Substitutions in a nanobody modelled against a DUF4166 protein

The target, a DUF4166 domain-containing protein from Gammaproteobacteria: MSMEQRKAVIEKALGDKWNKLDSIIKLHYGLKPGRDAQLHLRGTMNEVYHSRIGKLFLIPGRIFGALVPYKGMAIPTEVRNWTSRGNKQAMYWHRRLFFPGKDPVIFRSKMECVGKNEIFEYVNYGMGIRLQTHAQNNALHFRSLGYVWKVGPFTLRIPNWAILGDAEIIEKAVSDRELFVDFNMVHPLFGKTFSYSGKFVIGKVIENERAKV

The starting nanobody, numbered sequentially along its chain: EVQLLESGGGLVQPGGSLRLSCAASGRTDDIAYMGWFRQAPGKGREFVATIFVVDDTTYYGDSVKGRFTISRDNSKNTAYLQMNSLRAEDTAVYYCAAELRNYDDKNPFKDDYYWGQGTQVTVSS

The two are predicted to dock like this:
Amino acid sequence: MSMEQRKAVIEKALGDKWNKLDSIIKLHYGLKPGRDAQLHLRGTMNEVYHSRIGKLFLIPGRIFGALVPYKGMAIPTEVRNWTSRGNKQAMYWHRRLFFPGKDPVIFRSKMECVGKNEIFEYVNYGMGIRLQTHAQNNALHFRSLGYVWKVGPFTLRIPNWAILGDAEIIEKAVSDRELFVDFNMVHPLFGKTFSYSGKFVIGKVIENERAKV
Amino acid sequence: EVQLLESGGGLVQPGGSLRLSCAASGRTDDIAYMGWFRQAPGKGREFVATIFVVDDTTYYGDSVKGRFTISRDNSKNTAYLQMNSLRAEDTAVYYCAAELRNYDDKNPFKDDYYWGQGTQVTVSS
């Protein structure tokens, strides 16, 4: 059993550069696949934005843009990350957004390391995004490499320019307990199509040890 | 498959207090979150508070922070909302909500979210 099998998803992707991240970011992304563990964050999406052109591209969108179908400011948000004994490769995401006048909007995704500096995050219906990841200025960065849609035996590869453009995500420390997330999508032809930002307070990792199987 | 029953609503004067209860039945061992939302006449539903069942971590909407407290009794599968320093703008139907934790590796995207019928809270002289 190799040491890579006991590393967090982002830790596997970054290798030694993992140690350059601020400690709170390592706490957020530090859940180890193959164990029953979870972590809860809560905060506010300070701004959720999409352009009129971006709205048109969200029609097939259960990826980043369609995951936030409304726009607004100061949106209360909860995030749960978890891992399971049943999956030694992935960390799961569960996001709950409380838009005024709406029922909670819930997004679920799965994040896996698929290579050096590369992760795959996919959602329901076989859709996902390939992300390049790196550490810079003690912050965690992601950049989209393209989209994938698996439909039965077929795999469709969709370049960034055919949808909302290039996605860039930055997560950085604000304090010992607070994270800031900044997400932008910029189309080479149409400019910014989608963005959001927010601050989150991080909780404690909760691990459930079970009797040996 | 989870049923939620709210109680404790009523008429109260400004500055008063009420305690709402939400009793859960059915698949209660699978509940991950319990929470409260409210809907005033002519308005949309507003987030009030949530509690994460695993560690009892709480989160509040800005309009109620410092005045309302959510808590839980695991032995009774019941969440509570203690409402203090009530104001006229707190008048609403209060709904209990629960979300199940059934996130295994076979069905990680299953959506199990449940609402109660609501209880009226009226803050008036």
């Amino acid at each position: 059993m190799s040491m890579e099998q006991r590393k967090a998803v982002i830790e596997k992707a970054l290798g030694d550069k993992w140690n350059k991240l601020d400690s709170i970011i390592k706490l957020h992304y530090g859940l180890k696949p193959g164990r029953d563990a979870q972590l809860h964050l809560r905060g506010t999406m300070n701004e959720v934005y999409h352009s009129r052109i971006g709205k048109l591209f969200l029609i097939p969108g259960r990826i980043f843009g369609a995951l936030v179908p409304y726009k607004g400011m100061a949106i209360p948000t909860e995030v749960r990350n978890w891992t399971s004994r049943g999956n030694k490769q992935a960390m799961y995401w569960h996001r709950r957004l409380f838009f005024p006048g709406k029922d909670p909007v819930i997004f679920r995704s799965k994040m896996e390391c698929v290579g050096k500096n590369e992760i795959f995050e996919y959602v329901n219906y076989g859709m996902g995004i390939r992300l390049q990841t790196h550490a810079q200025n003690n912050a965690l960065h992601f950049r989209s490499l393209g989209y994938v849609w698996k439909v039965g035996p077929f795999t469709l590869r969709i370049p960034n320019w055919a949808i909302l453009g290039d996605a860039e995500i930055i997560e950085k420390a604000v304090s010992d307990r607070e994270l800031f997330v900044d997400f932008n999508m910029v189309h080479p032809l149409f400019g910014k199509t989608f963005s959001y930002s927010g601050k989150f307070v991080i909780g404690k990792v909760i691990e459930n040890e079970r009797a040996k199987v | 498959e989870v049923q939620l029953l709210e109680s404790g609503g009523g008429l109260v004067q400004p500055g008063g207090s009420l305690r709402l209860s939400c009793a859960a039945s059915g698949r209660t061992d699978d509940i991950a979150y319990m929470g409260w939302f409210r809907q005033a006449p002519g308005k949309g539903r507003e987030f009030v508070a949530t509690i994460f069942v695993v560690d009892d971590t709480t989160y509040y909407g800005d309009s109620v922070k410092g005045r309302f407290t959510i808590s839980r009794d695991n032995s009774k599968n019941t969440a509570y909302l203690q409402m203090n320093s009530l104001r006229a703008e707190d008048t609403a139907v209060y709904y209990c909500a629960a979300e199940l934790r059934n996130y295994d590796d076979k069905n990680p995207f299953k959506d199990d979210y449940y609402w109660g019928q609501g209880t009226q809270v009226t803050v008036s002289s």

All structures and binding effects described here were computed, and none was measured.

The first design combined Y59E and D105Y. In CDR2, Y59 had rested on target R42, G43, P76 and E78 and hydrogen bonded to the G43 backbone; D105, in CDR3, had touched target G86. Predicted affinity fell steeply, and no reliable binding pose emerged. A carboxylate near target E78 may have been repelled, though either substitution could have been responsible.

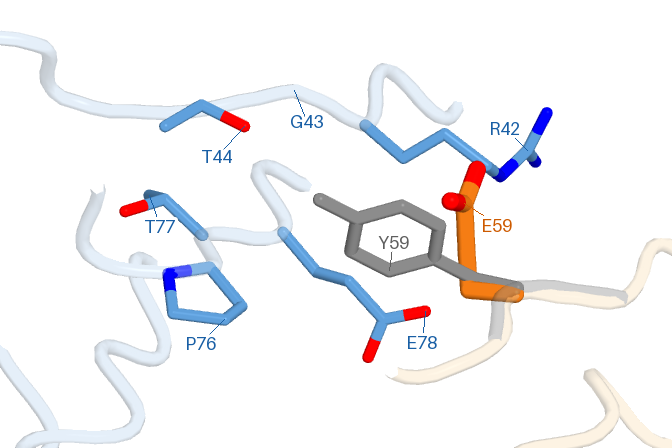
Y59E near target R42, P76 and E78, with the variant laid onto the earlier pose (old side chain gray, new orange, target blue). Each close-up shows one of several predicted models, with close polar atoms joined by dashes; the text follows the consensus of the predictions, so the two can differ.

Next came V54L and Y113D. CDR2 residue V54 had contacted target I206, and CDR3 residue Y113 had covered target P104 and I106. This was a much poorer predicted binder, again without a dependable pose. Placing a charge against that nonpolar patch was one plausible cost.

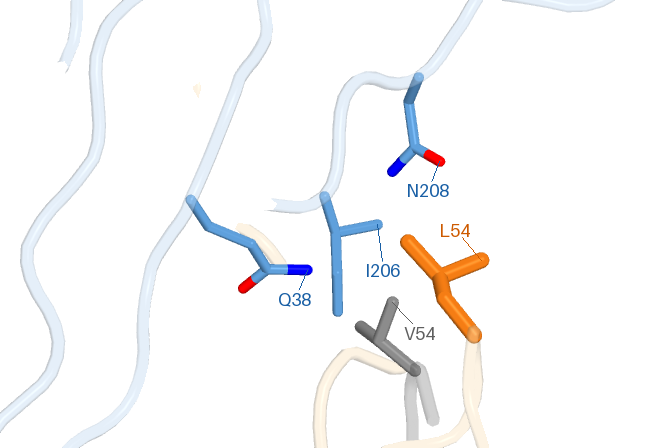
V54L with target Q38, I206 and N208.

A32E changed a CDR1 residue with no stable target contact, while P108F replaced a CDR3 proline lying against target Y92. Predicted affinity rose, and this design became the current lead. E32 formed a salt bridge with target R80. F108 spread across target W82, Y92, R108 and S109, its backbone hydrogen bonding to R108, and nearby D105 gained a salt bridge to target K110. Charge pairing and broader aromatic burial may both have helped.

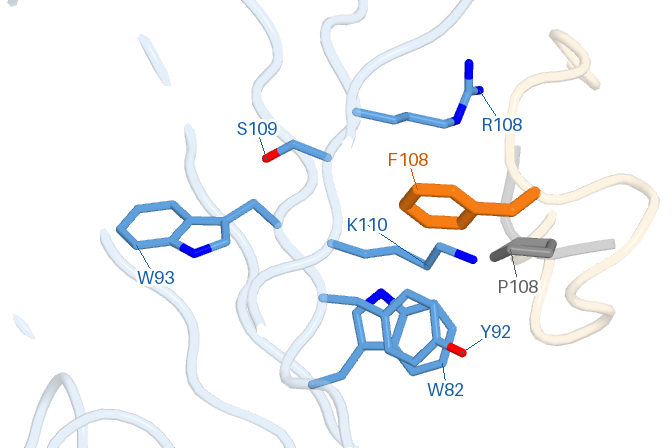
P108F among target W82, Y92, R108 and S109.

On that background, F52Y and V54P altered CDR2, where F52 had leaned on target H40 and R80, and V54 on I206. The result was a better predicted binder and took over as the current lead. Y52 kept the ring contacts and added a hydrogen bond to target Q38, while P54 only grazed Q38 and I206. The hydroxyl offered one explanation, and stiffening of the loop by proline another.

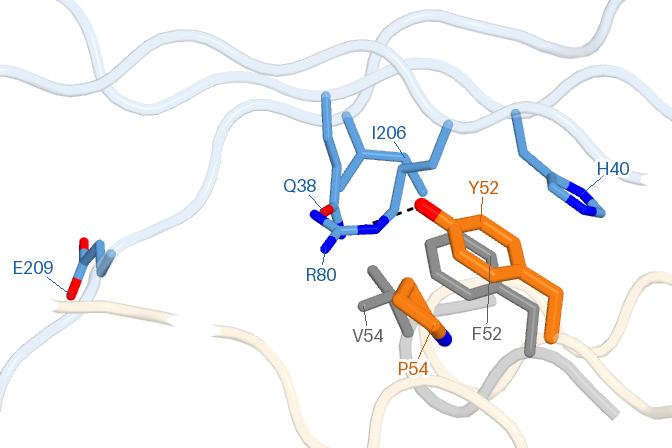
F52Y and V54P beside target Q38, H40, R80 and I206.

D55L and E99N each removed an acid. D55, in CDR2, had touched target I206; E99, in CDR3, had hydrogen bonded to target H94 and formed a salt bridge with R96. Predicted affinity dropped sharply. The nanobody shifted, bringing L55 against target H40, R42, G203 and K204 and pulling binder Y33 off H40. N99 managed only a hydrogen bond to R96, suggesting that the lost charge mattered.

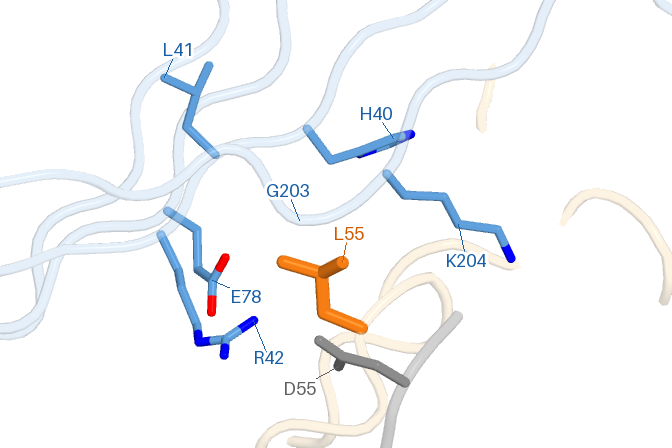
D55L near target H40, R42 and K204, with the old binder laid onto the new pose.

The following design paired T50I with F108S. T50, in CDR2, had hydrogen bonded to target E78, and F108 had occupied the patch around target W82 and Y92. It was a far poorer predicted binder. The pose moved, leaving I50 against target E78 and F98, and S108 just brushing target N124. Losing either the hydroxyl or the ring could have unseated it.

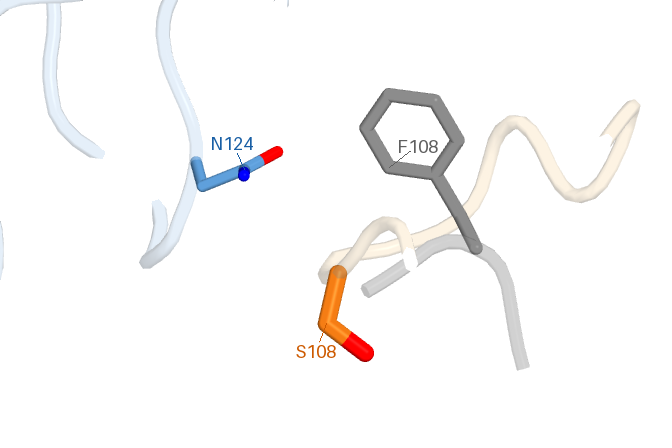
F108S and target N124, with the old binder laid onto the new pose.

In CDR3, R101A removed a positive charge close to target R80, and N102E changed a residue that skimmed R80 and W82. Predicted affinity fell. Neither new side chain made much contact, and binder K110 lost its backbone hydrogen bond to target R108. The seemingly favorable charge changes brought no net gain, perhaps because the original residues supported the loop's shape.

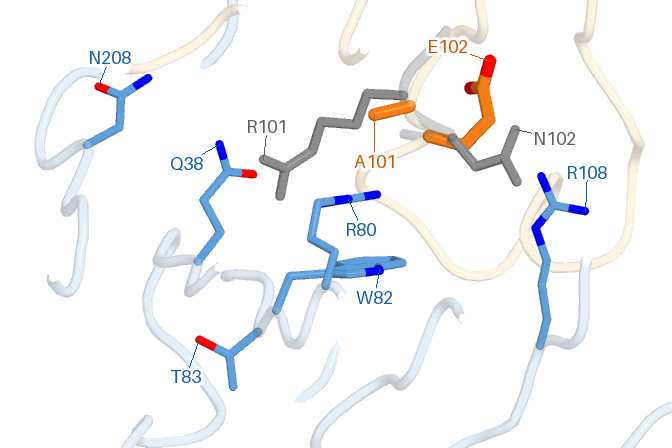
R101A and N102E near target R80 and W82.

Y33N and Y59W replaced two tyrosines. Y33, in CDR1, had hydrogen bonded to target H40 and rested on H40, E78 and R96; Y59 had hydrogen bonded to target G43 and T44. This made a much poorer predicted binder. N33 reached only R96. W59 retained much of the packing without the hydrogen bonds, and binder T50 lost its bond to E78. The shorter residue probably left a gap, while the larger may have displaced its neighbors.

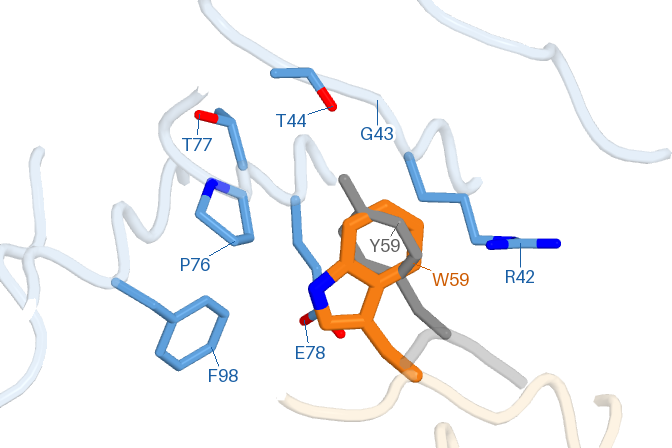
Y59W against target R42, G43, P76 and F98.

Y52T was tried with K110D. Y52 had engaged target Q38, H40 and R80, while binder K110, in CDR3, had bonded through its backbone to target R108. The fall in predicted affinity was large. D110 preserved that bond, but T52 touched only H40, and binder Y33 lost hold of H40 and E78. The ring at 52 may therefore have braced Y33, although the charge reversal could also have hurt.

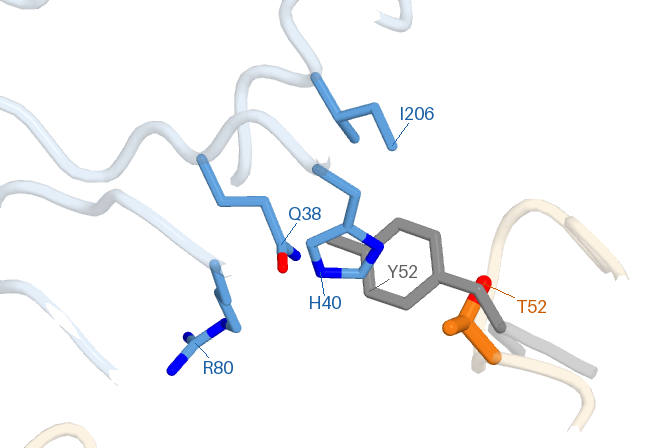
Y52T with target Q38, H40 and R80.

Another design carried Y59A and Y113M. Y59 had spanned target R42, G43, T44, P76 and E78; Y113 had touched target P104 and hydrogen bonded to R96. Predicted affinity was essentially unchanged, and the current lead was kept. A59 contacted only R42, M113 stayed on P104, and other CDR2 contacts disappeared. The contacts did not explain this tolerance: either Y59 was dispensable or methionine compensated.

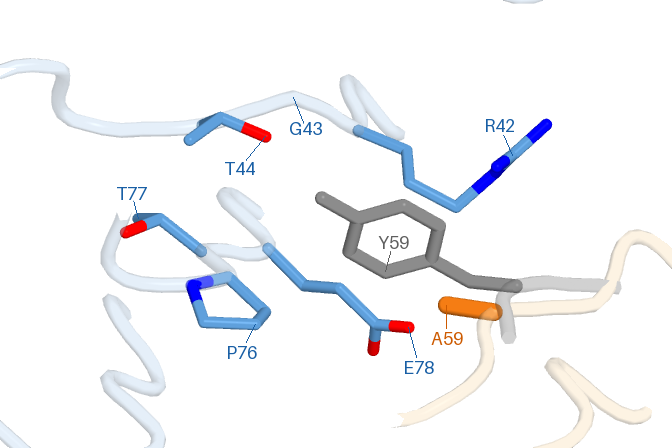
Y59A near target R42, P76 and E78.

P54Q and D105A followed. P54 had lightly touched target Q38 and I206, whereas D105 had a hydrogen bond to target Y92 and a salt bridge to target K110. The pair gave a poorer predicted binder. Q54 settled against Q38, but A105 scarcely reached Y92. Losing the aspartate's polar interactions was a likely cost, possibly alongside a looser CDR2.

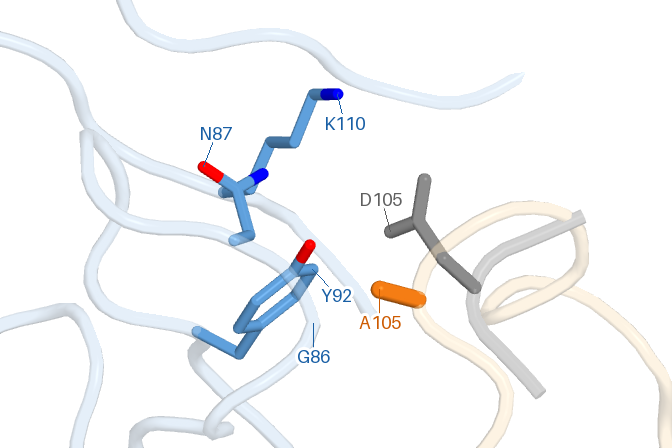
D105A beside target Y92 and K110.

Y52N removed the ring that met target Q38, H40 and R80, and R101K exchanged the basic residue near R80 for another. Predicted affinity declined. N52 kept only H40, K101 found no lasting partner, and binder Y33 slipped off target E78. Like threonine, asparagine seemed too short to stand in for tyrosine, though the lysine's share was unresolved.

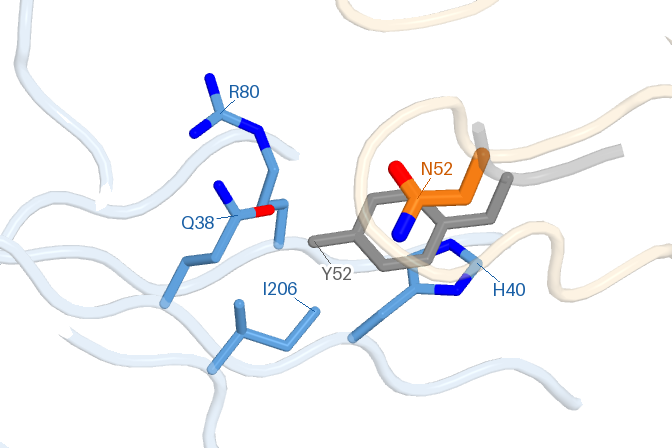
Y52N with target Q38, H40 and R80.

Y33M and F108Q replaced rings that had lain on target H40, E78 and R96, and on target W82, Y92, R108 and S109, respectively. Predicted affinity fell a long way. M33 no longer engaged H40, and Q108 retained only Y92. Flexible side chains apparently covered these surfaces less well than flat rings.

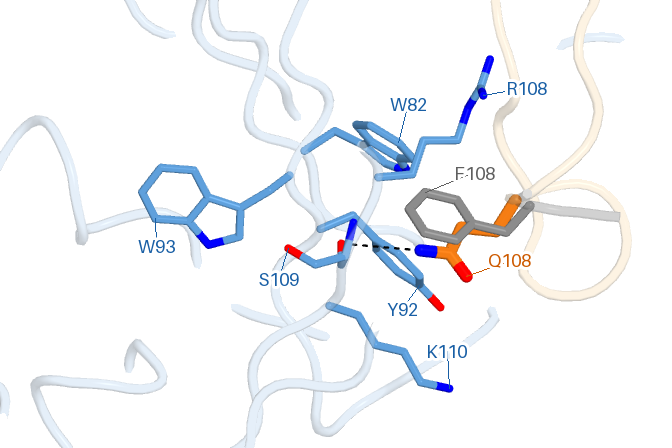
F108Q among target W82, Y92 and R108.

P54I and Y59S both lay in CDR2, where P54 had grazed target Q38 and I206, and Y59 had covered the surface around target G43 and P76. The design was a far poorer predicted binder. I54 contacted target Q38, I206 and V213, while S59 hardly touched E78, which binder Y33 and T50 also released. Since alanine had been tolerated at 59, the missing ring alone was an unconvincing explanation; bulk at 54 may have distorted the loop.

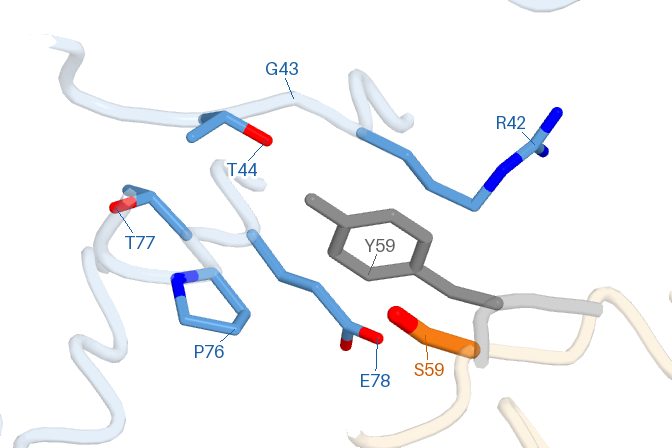
Y59S near target R42, P76 and E78.

In CDR3, R101P replaced the arginine near target R80, and Y103F altered a tyrosine resting on target R210. Predicted affinity was greatly reduced. P101 made little contact, F103 moved onto target W82, and binder E32 and Y33 lost their packing on R80 and H40, respectively. Proline may have reshaped CDR3 and disturbed CDR1, though the missing hydroxyl could have contributed.

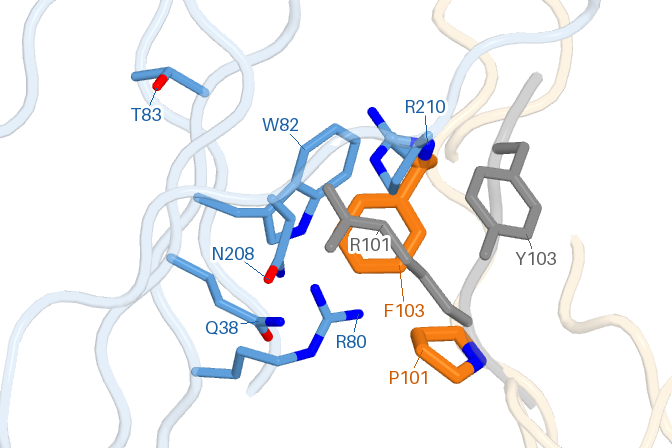
Y103F and R101P near target R80, W82 and R210.

E99S was combined with K110F. E99 had engaged target H94 and R96, and the backbone of binder K110 had bonded to target R108. This was a much poorer predicted binder. S99 hydrogen bonded to R96 without the salt bridge or the H94 contacts, and F110 lost the backbone bond, merely skimming target R108, N124 and Y125. As with asparagine, a neutral residue at 99 seemed inadequate, although it was never tested alone.

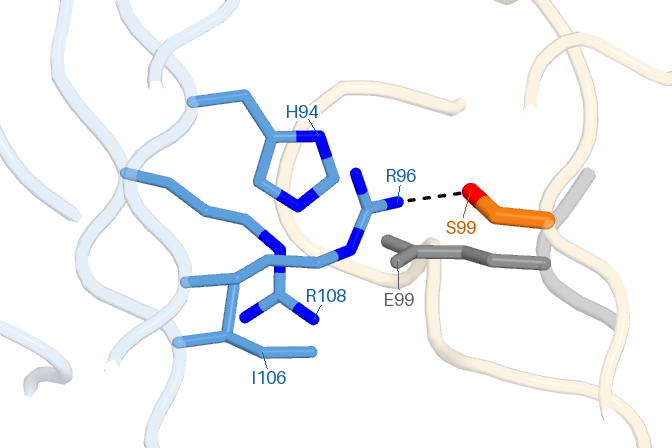
E99S beside target H94, R96 and R108.

The best design overall carried A32E, F52Y, V54P and P108F, and was a far better predicted binder than the start, with a confidently modelled interface.

Its sequence: EVQLLESGGGLVQPGGSLRLSCAASGRTDDIEYMGWFRQAPGKGREFVATIYVPDDTTYYGDSVKGRFTISRDNSKNTAYLQMNSLRAEDTAVYYCAAELRNYDDKNFFKDDYYWGQGTQVTVSS

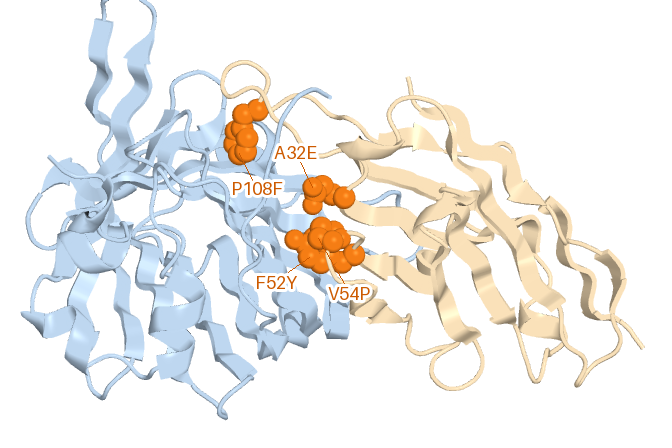
The final complex, with the target pale blue, the binder pale orange and the substituted side chains as orange spheres.

Because substitutions came in pairs, preferences at single positions remained inferences. The predictions favored aromatic rings on the target's exposed strands: binder Y33 and Y52 around target H40, with hydroxyls able to hydrogen bond, and F108 over target W82 and Y92. They also favored acids facing basic residues, with binder E32 at target R80, E99 at R96 and D105 at K110. Binder F37, F47 and W115, on the target's P76, F98 and P104 surface, and F109 and D111, at target R108, were never varied.

Nonaromatic residues at binder positions 33, 52 and 108 and neutral ones at 99 fared poorly, as did every design that replaced R101, despite its like-charged neighbor. Proline was favored over larger side chains at 54, and tyrosine or methionine over aspartate at 113. Y59 was the cautious choice despite the tolerated alanine. The predictions favored preserving the cluster around target H40 and E78, which often loosened when neighboring residues changed.